Researcher: The target is a bacterial polymerase beta nucleotidyltransferase domain-containing protein, possibly just one domain of it: MQRLLTENIDRIRALCISYNVKSLFAFGSVCTDRFNEESDVDLLISFNPMEYGEYADTYFELAEKFENLLHRPVDLVTDKSLSNPYFIESINQTKTLIYGA

The starting binder is a nanobody: QVQLVESGGGLVQAGGSLRLSCAASGLTSSIKEMAWFRRAPGKEREFVAAITWKYDNTYYADSVKGRFTISRDHAKNTVSLQMNSLRPEDTAVYYCAADERFVPPEFISPSVVDYWGQGTRVTVSA

Where do they meet?

Modeller: Numbering runs sequentially along each chain, with no antibody scheme. The binder's CDR3 lies across the target strand from Asp75 to Val77, the following stretch to Ser81, and a helix bearing Tyr55, Ala56, Tyr59 and Phe60. CDR2 meets target Asp42, Ser81, Asn84 and Phe87, while Lys32 in CDR1 pairs with target Asp40 and Asp75. All structures and outcomes here are computed predictions, not laboratory measurements.

Researcher: What does Pro104→Leu do in the binder's CDR3?

Modeller: It is predicted to destabilize the complex severely. The proline rests against target Tyr59 and Thr78, whereas the leucine variant cannot be placed reliably. The longer side chain may not fit, though there are no new contacts to judge by. The starting design remains the incumbent, the best so far and the base for each variant.

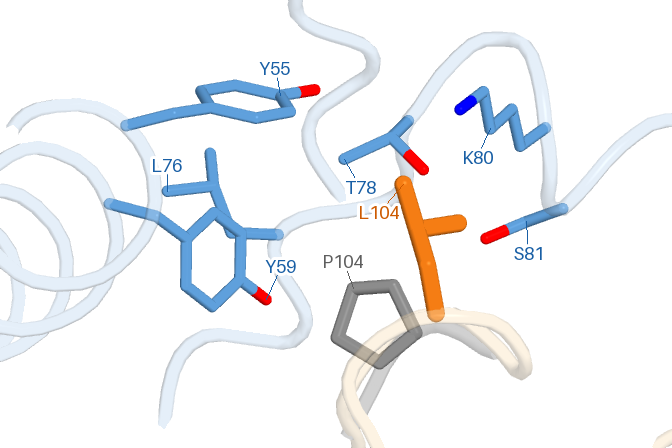
Pro104→Leu laid onto the earlier pose, with the old side chain gray, the new one orange, and target residues including Tyr59 and Thr78 blue. The close-ups each come from a single predicted structure, whose polar contacts are dashed; the description keeps to bonds found in a majority of the models.

Researcher: And Asp56→Arg in CDR2?

Modeller: The modelled interface is essentially unchanged. Either residue only grazes target Asn84, which probably explains why reversing the charge matters so little. Binder Asn57 and Phe102 gain contacts with target Ser81 to no evident benefit, and Asp56 stays.

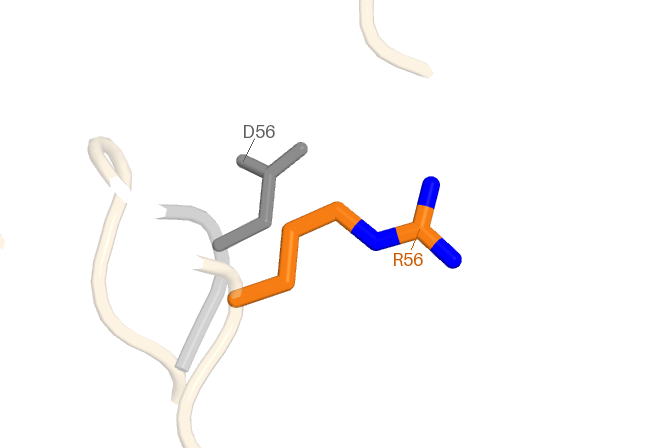
Asp56→Arg, with no target residue near enough to draw.

Researcher: What about its neighbour, Asn57→Leu?

Modeller: The modelled interface improves. Asparagine hydrogen-bonds to target Asn84 and touches Phe87; leucine gives up the bond and lies against both. A nonpolar side chain plausibly suits the aromatic ring better. Binder Val112 also gains contact with target Phe60. Leu57 is carried forward.

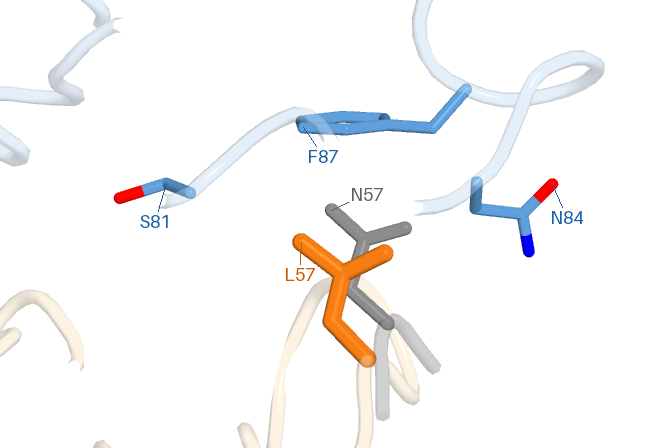
Asn57→Leu beside target Ser81, Asn84 and Phe87.

Researcher: How do Lys32→Arg, Tyr55→Thr and Leu57→Ile fare together?

Modeller: They are predicted to destabilize the complex greatly. Arg32 keeps the salt bridge to target Asp75 but leaves Asp40 for Glu67, Pro73 and the Val74 backbone. Thr55 loses the tyrosine's hydrogen bond to target Asp42 and its packing against Phe87, and Ile57 loses target Asn84. Binder Lys54 and Val112 also part from target Asp42 and Phe60, respectively. CDR2 seems to loosen, but no single mutation can be blamed. None is kept.

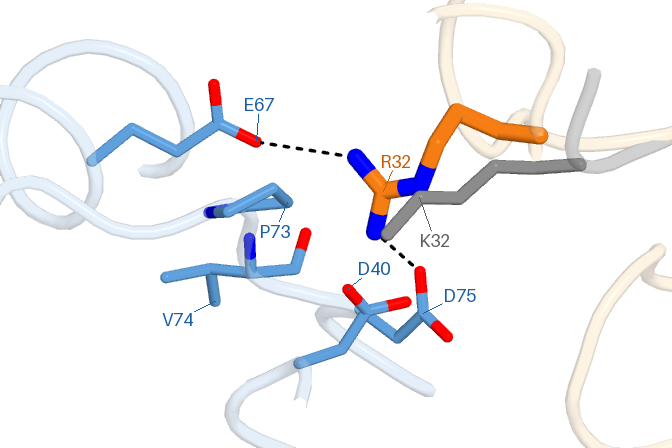
Lys32→Arg among target Asp40, Glu67, Pro73, Val74 and Asp75.

Researcher: What happens with Val103→Phe in CDR3?

Modeller: The modelled interface deteriorates. Valine hardly reaches target Phe60, while phenylalanine settles against it. That looks like favorable aromatic packing, so the contacts do not explain the result. The incumbent stands.

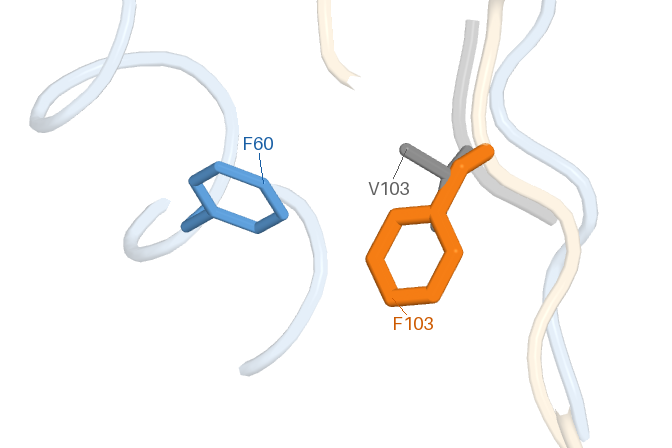
Val103→Phe next to target Phe60.

Researcher: And Tyr55→Trp in the binder's CDR2?

Modeller: This is predicted to stabilize the complex. The hydrogen bond to target Asp42 goes, but tryptophan keeps contact with Phe87 and extends to Phe27, Asp75 and Val77. Its broader ring probably covers this largely nonpolar patch more fully. Trp55 joins Leu57 in the incumbent.

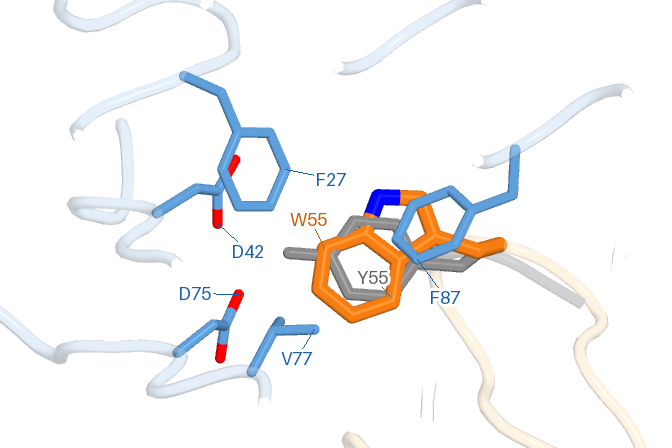
Tyr55→Trp with target Phe27, Asp42, Asp75, Val77 and Phe87.

Researcher: What comes of combining Asp99→Leu, Val103→Phe and Pro104→Ser in CDR3?

Modeller: The modelled interface improves, and all three are carried forward. Position 99 has no stable target contact before or after, and Phe103 again meets target Phe60. Where proline only packed, Ser104 hydrogen-bonds to target Ser81 and to Thr78, including its backbone, while its own backbone bonds to target Tyr59. Binder Trp55 gains contact with target Asp42, and binder Glu106 stops packing against target Thr78. The serine's bonds are a tempting explanation, since Phe103 alone was unfavorable, but this variant cannot assign the credit.

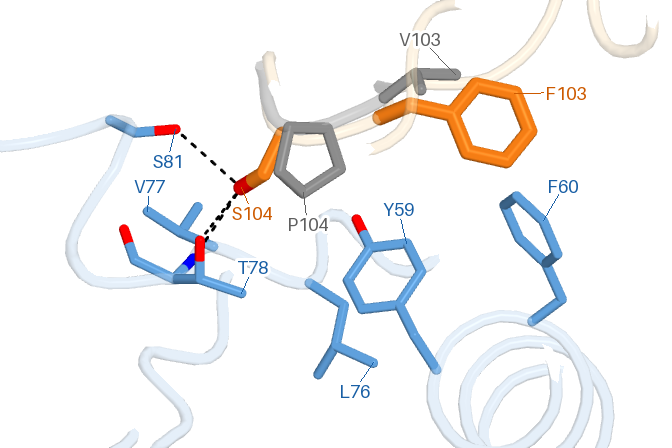
Pro104→Ser and Val103→Phe with target Tyr59, Phe60, Thr78 and Ser81.

Researcher: How does Leu57→Gly compare with that incumbent?

Modeller: It is predicted to destabilize the complex. Without a side chain, position 57 loses target Phe87 and only brushes Asn84. A new hydrogen bond from binder Ser104 to the backbone of target Leu76 apparently cannot compensate. Leu57 stays.

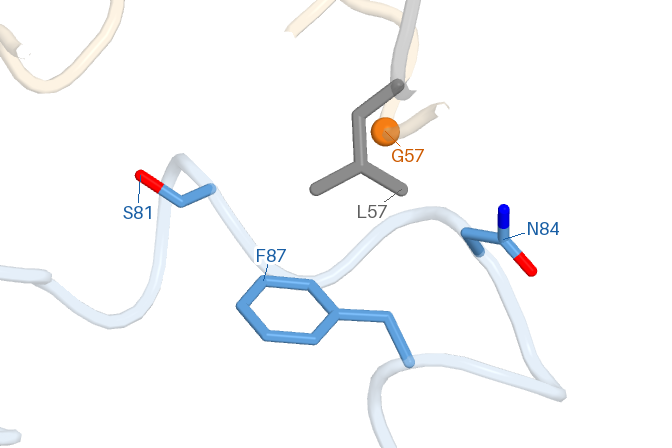
Leu57→Gly near target Ser81, Asn84 and Phe87.

Researcher: What about Ser104→Asp?

Modeller: The modelled interface deteriorates sharply, and no trustworthy placement emerges. Serine's hydrogen bonds to target Tyr59, Thr78 and Ser81 suggest a snug site, where burying a larger, charged group could be costly. The serine is retained.

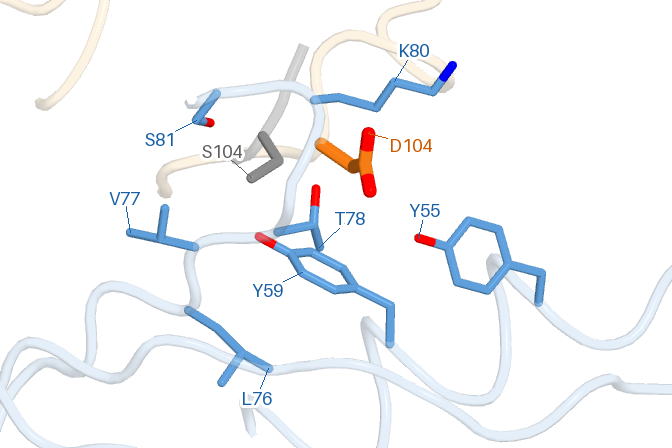
Ser104→Asp laid onto the earlier pose, with target Tyr59, Thr78 and Ser81.

Researcher: And Pro105→Asp, one position along?

Modeller: That is predicted to destabilize the complex strongly. Proline sits against target Lys80 and Ser81; aspartate replaces this with a hydrogen bond to Ser81, while binder Ser104 gains one to the target Leu76 backbone. The ring's packing, or its restraint on the loop, is probably worth more. Pro105 stays.

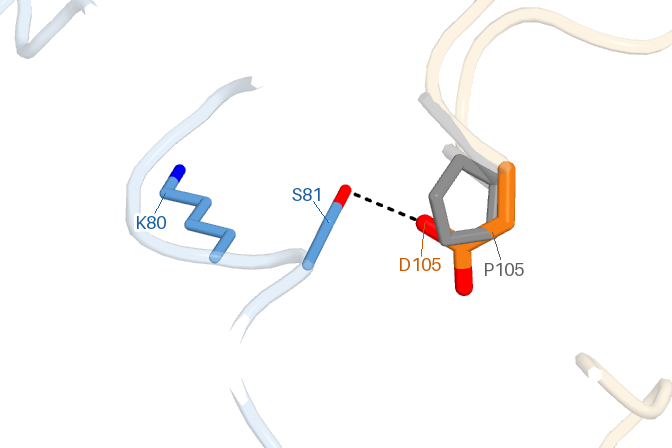
Pro105→Asp beside target Lys80 and Ser81.

Researcher: Suppose Lys32→Tyr, Arg101→His and Phe107→Ile come together?

Modeller: The modelled interface deteriorates greatly. Tyr32 touches target Asp40 and His101 hydrogen-bonds to target Glu67, but each replaces a salt bridge. Ile107 meets the same target helix residues as phenylalanine, and binder Ser104 and Glu106 gain contacts. Lost charge pairing may be responsible, or the lost aromatic ring; the two cannot be separated here. The incumbent holds.

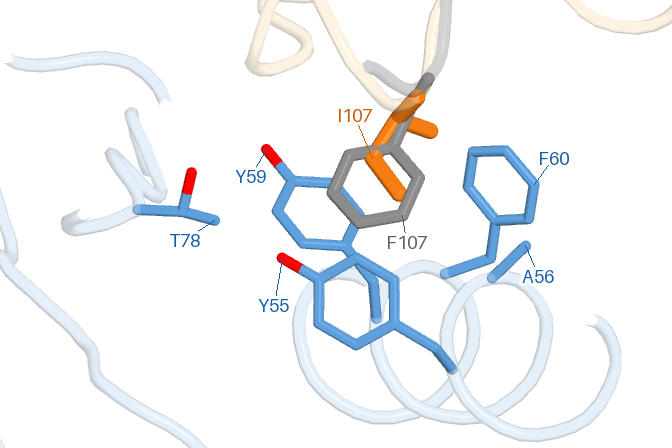
Phe107→Ile with target Tyr55, Ala56, Tyr59 and Phe60.

Researcher: What does the reversal Trp55→Tyr do?

Modeller: It is predicted to destabilize the complex. Tyrosine regains its hydrogen bond to target Asp42 and touches Phe27 and Phe87, but loses Asp75 and Val77. Binder Lys54 also loses its salt bridge to target Asp75. Both directions of this swap suggest that coverage matters more than the hydroxyl, and Trp55 remains.

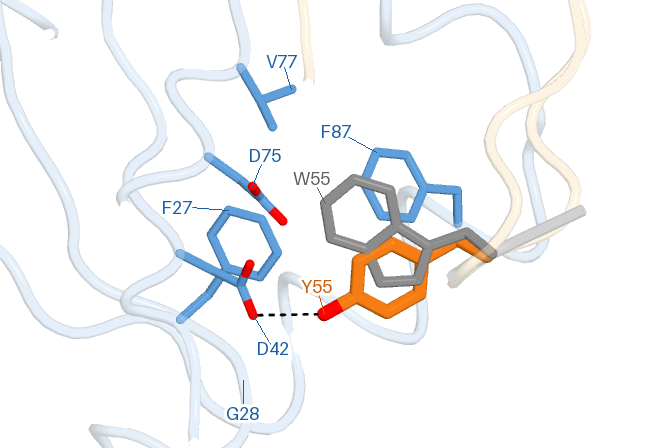
Trp55→Tyr amid target Phe27, Asp42, Asp75, Val77 and Phe87.

Researcher: How about Phe102→His in CDR3?

Modeller: Here the modelled interface deteriorates. Phenylalanine lies along target Asp75, Leu76 and Val77, whereas histidine keeps only Asp75, and binder Trp55 loses contact with target Asp42. The smaller, more polar ring seems a poorer cover for this strand and is not adopted.

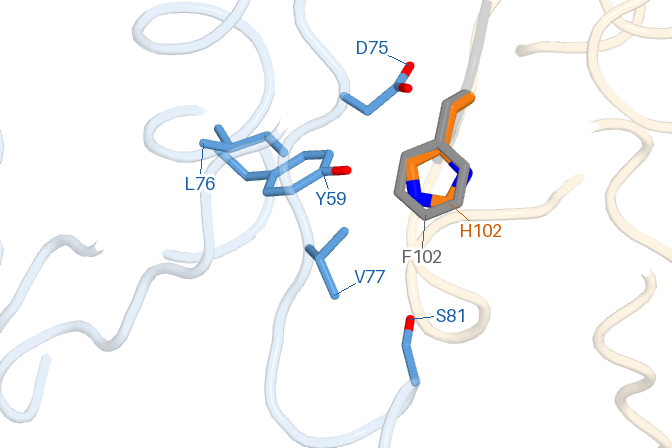
Phe102→His alongside target Asp75, Leu76 and Val77.

Researcher: And Ser104→Gln?

Modeller: A large destabilization of the complex is predicted. Glutamine still hydrogen-bonds to target Tyr59, Thr78 and Ser81 and adds packing against Tyr59 and Val77, but loses the bond to the Thr78 backbone. Binder Pro105 and Glu106 both leave target Lys80, and Glu106 loses its bond to target Thr78. The extra length probably displaces the neighbouring loop residues. Ser104 stays.

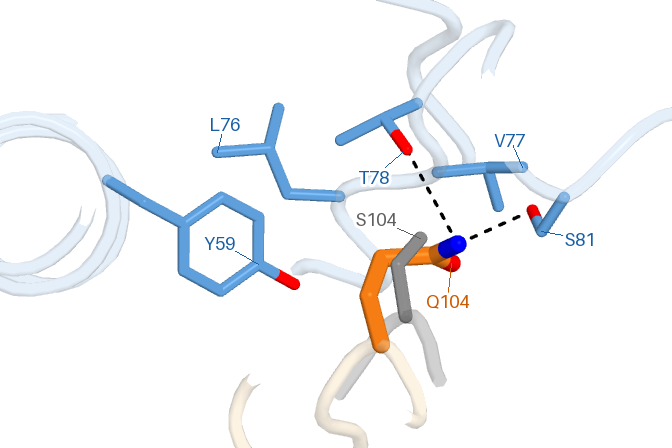
Ser104→Gln with target Tyr59, Val77, Thr78 and Ser81.

Researcher: What of the variant with Lys32→Tyr, Trp53→Leu and Trp55→Tyr?

Modeller: Its modelled interface deteriorates severely. Tyr32 trades the salt bridge with target Asp40 for simple contact, and binder Tyr55 bonds to target Asp42 but loses Asp75 and Val77. Position 53 has no lasting target contact either way, though it might support CDR2. Binder Pro105 and Glu106 lose target Lys80, and binder Val112 loses target Phe60. Trp55→Tyr alone costs less, so one or both of the others likely contribute. Nothing is kept.

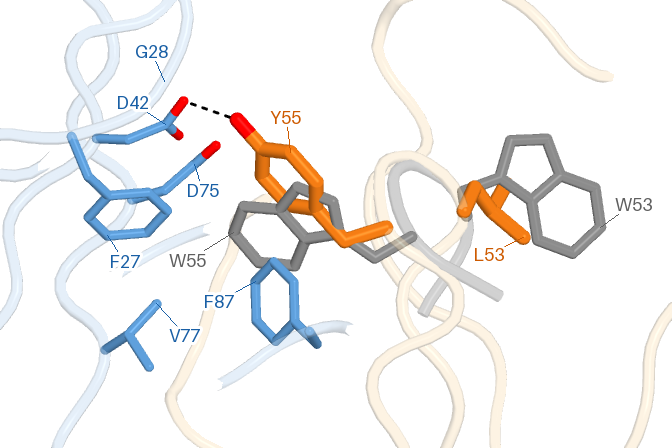
Trp55→Tyr and Trp53→Leu with target Phe27, Asp42, Asp75, Val77 and Phe87.

Researcher: What does Leu57→Phe give?

Modeller: It is predicted to destabilize the complex. Both side chains rest on target Asn84 and Phe87, and binder Ser104 gains a bond to the target Leu76 backbone, so the contacts offer no clear cause. Leucine may simply fit better, and it stays.

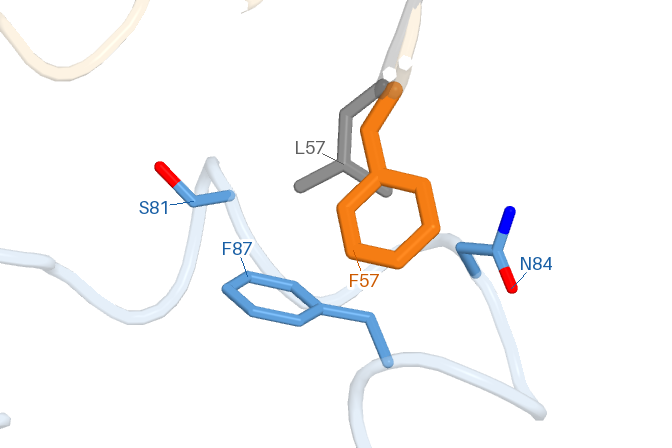
Leu57→Phe beside target Ser81, Asn84 and Phe87.

Researcher: And Arg101→Gln, Phe102→Ile and Ser104→Gly together?

Modeller: The modelled interface deteriorates drastically, leaving no dependable binding arrangement. The mutations remove the charge that pairs with target Glu67, the ring that covers the target strand, and the hydroxyl near target Thr78 and Ser81. Any of these losses could matter. The incumbent is unchanged.

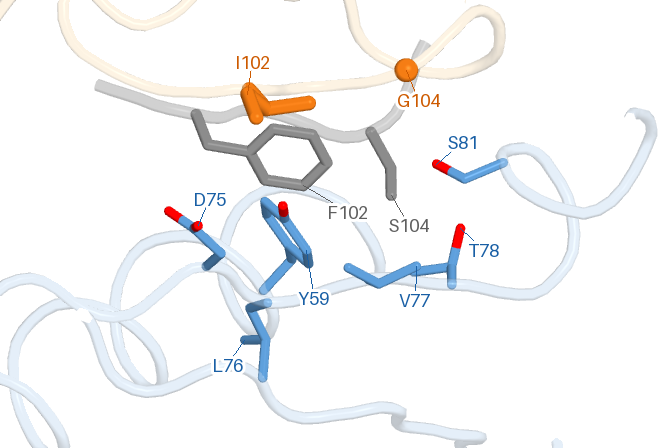
Phe102→Ile and Ser104→Gly laid onto the earlier pose, with target Asp75, Leu76, Val77, Thr78 and Ser81.

Researcher: What about Tyr59→Phe in the binder's CDR2?

Modeller: Predicted stability stays about level. Both rings lean on target Ser81, so the hydroxyl appears dispensable. With no clear gain, the incumbent keeps tyrosine.

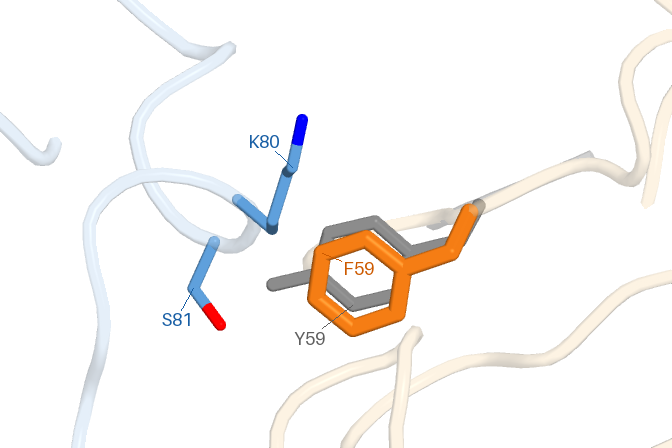
Binder Tyr59→Phe near target Lys80 and Ser81.

Researcher: How does Glu106→Leu in CDR3 fare?

Modeller: It is predicted to destabilize the complex greatly. Glutamate hydrogen-bonds to target Tyr55 and Thr78 and lies against Tyr55 and Lys80, while leucine merely skims target Tyr52 and Tyr55. Binder Tyr59 and Pro105 also lose target Ser81 and Lys80, respectively. Glutamate sits near the like charge of target Asp79, but its bonds apparently outweigh any repulsion, and it is retained.

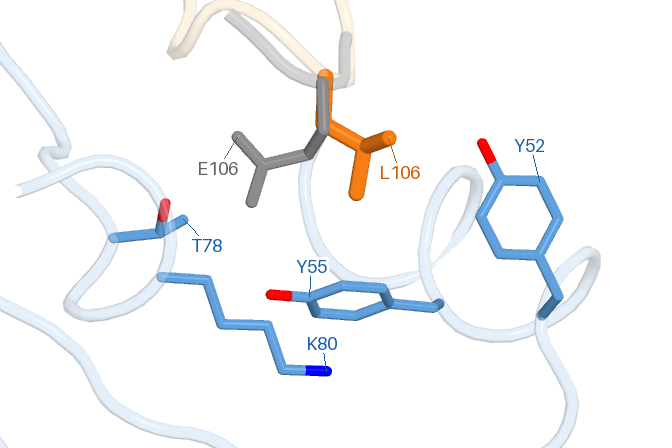
Glu106→Leu with target Tyr52, Tyr55, Thr78 and Lys80.

Researcher: Which design is best overall?

Modeller: The one carrying Tyr55→Trp, Asn57→Leu, Asp99→Leu, Val103→Phe and Pro104→Ser. Its modelled interface improves greatly on the start and is predicted with confidence. Its sequence is: QVQLVESGGGLVQAGGSLRLSCAASGLTSSIKEMAWFRRAPGKEREFVAAITWKWDLTYYADSVKGRFTISRDHAKNTVSLQMNSLRPEDTAVYYCAALERFFSPEFISPSVVDYWGQGTRVTVSA

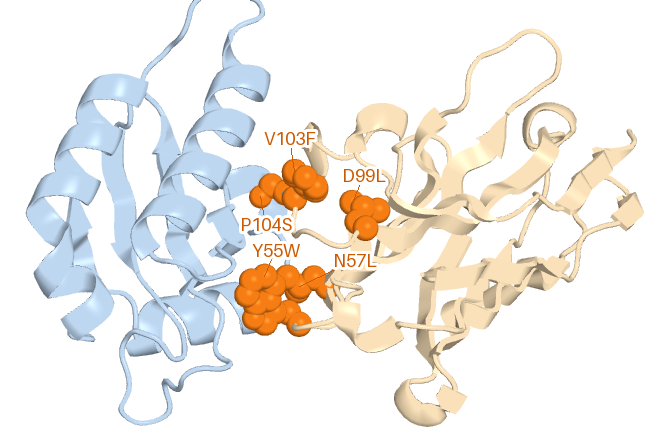
The whole final complex, with the target pale blue, the binder pale orange, and side chains that differ from the start as orange spheres.

Researcher: So what does this target want from a binder?

Modeller: In CDR2, the predictions favor a broad aromatic ring at 55, with tryptophan covering target Phe27, Val77 and Phe87, and a medium nonpolar residue at 57, where leucine outdoes asparagine, glycine and phenylalanine. Binder positions 56 and 59 tolerate the swaps tried.

In CDR3, they favor phenylalanine at 102 along the target strand, a compact, uncharged residue at 104, proline at 105, and glutamate at 106 bonding to target Tyr55 and Thr78. Serine fits at 104, though its benefit appears only together with Leu99 and Phe103. The best design also sets Phe107 against the target helix, Lys32 and Lys54 against the target's aspartates, and Arg101 against target Glu67, although no single mutation tests these.

The predictions argue against longer or charged side chains at 104, a smaller polar ring at 102, and giving up Pro105 or Glu106; less certainly, they argue against removing the salt bridges. They also caution against trading good packing for a hydrogen bond, since at binder positions 55, 57 and 105 the side chain that packs is favored over the one that bonds.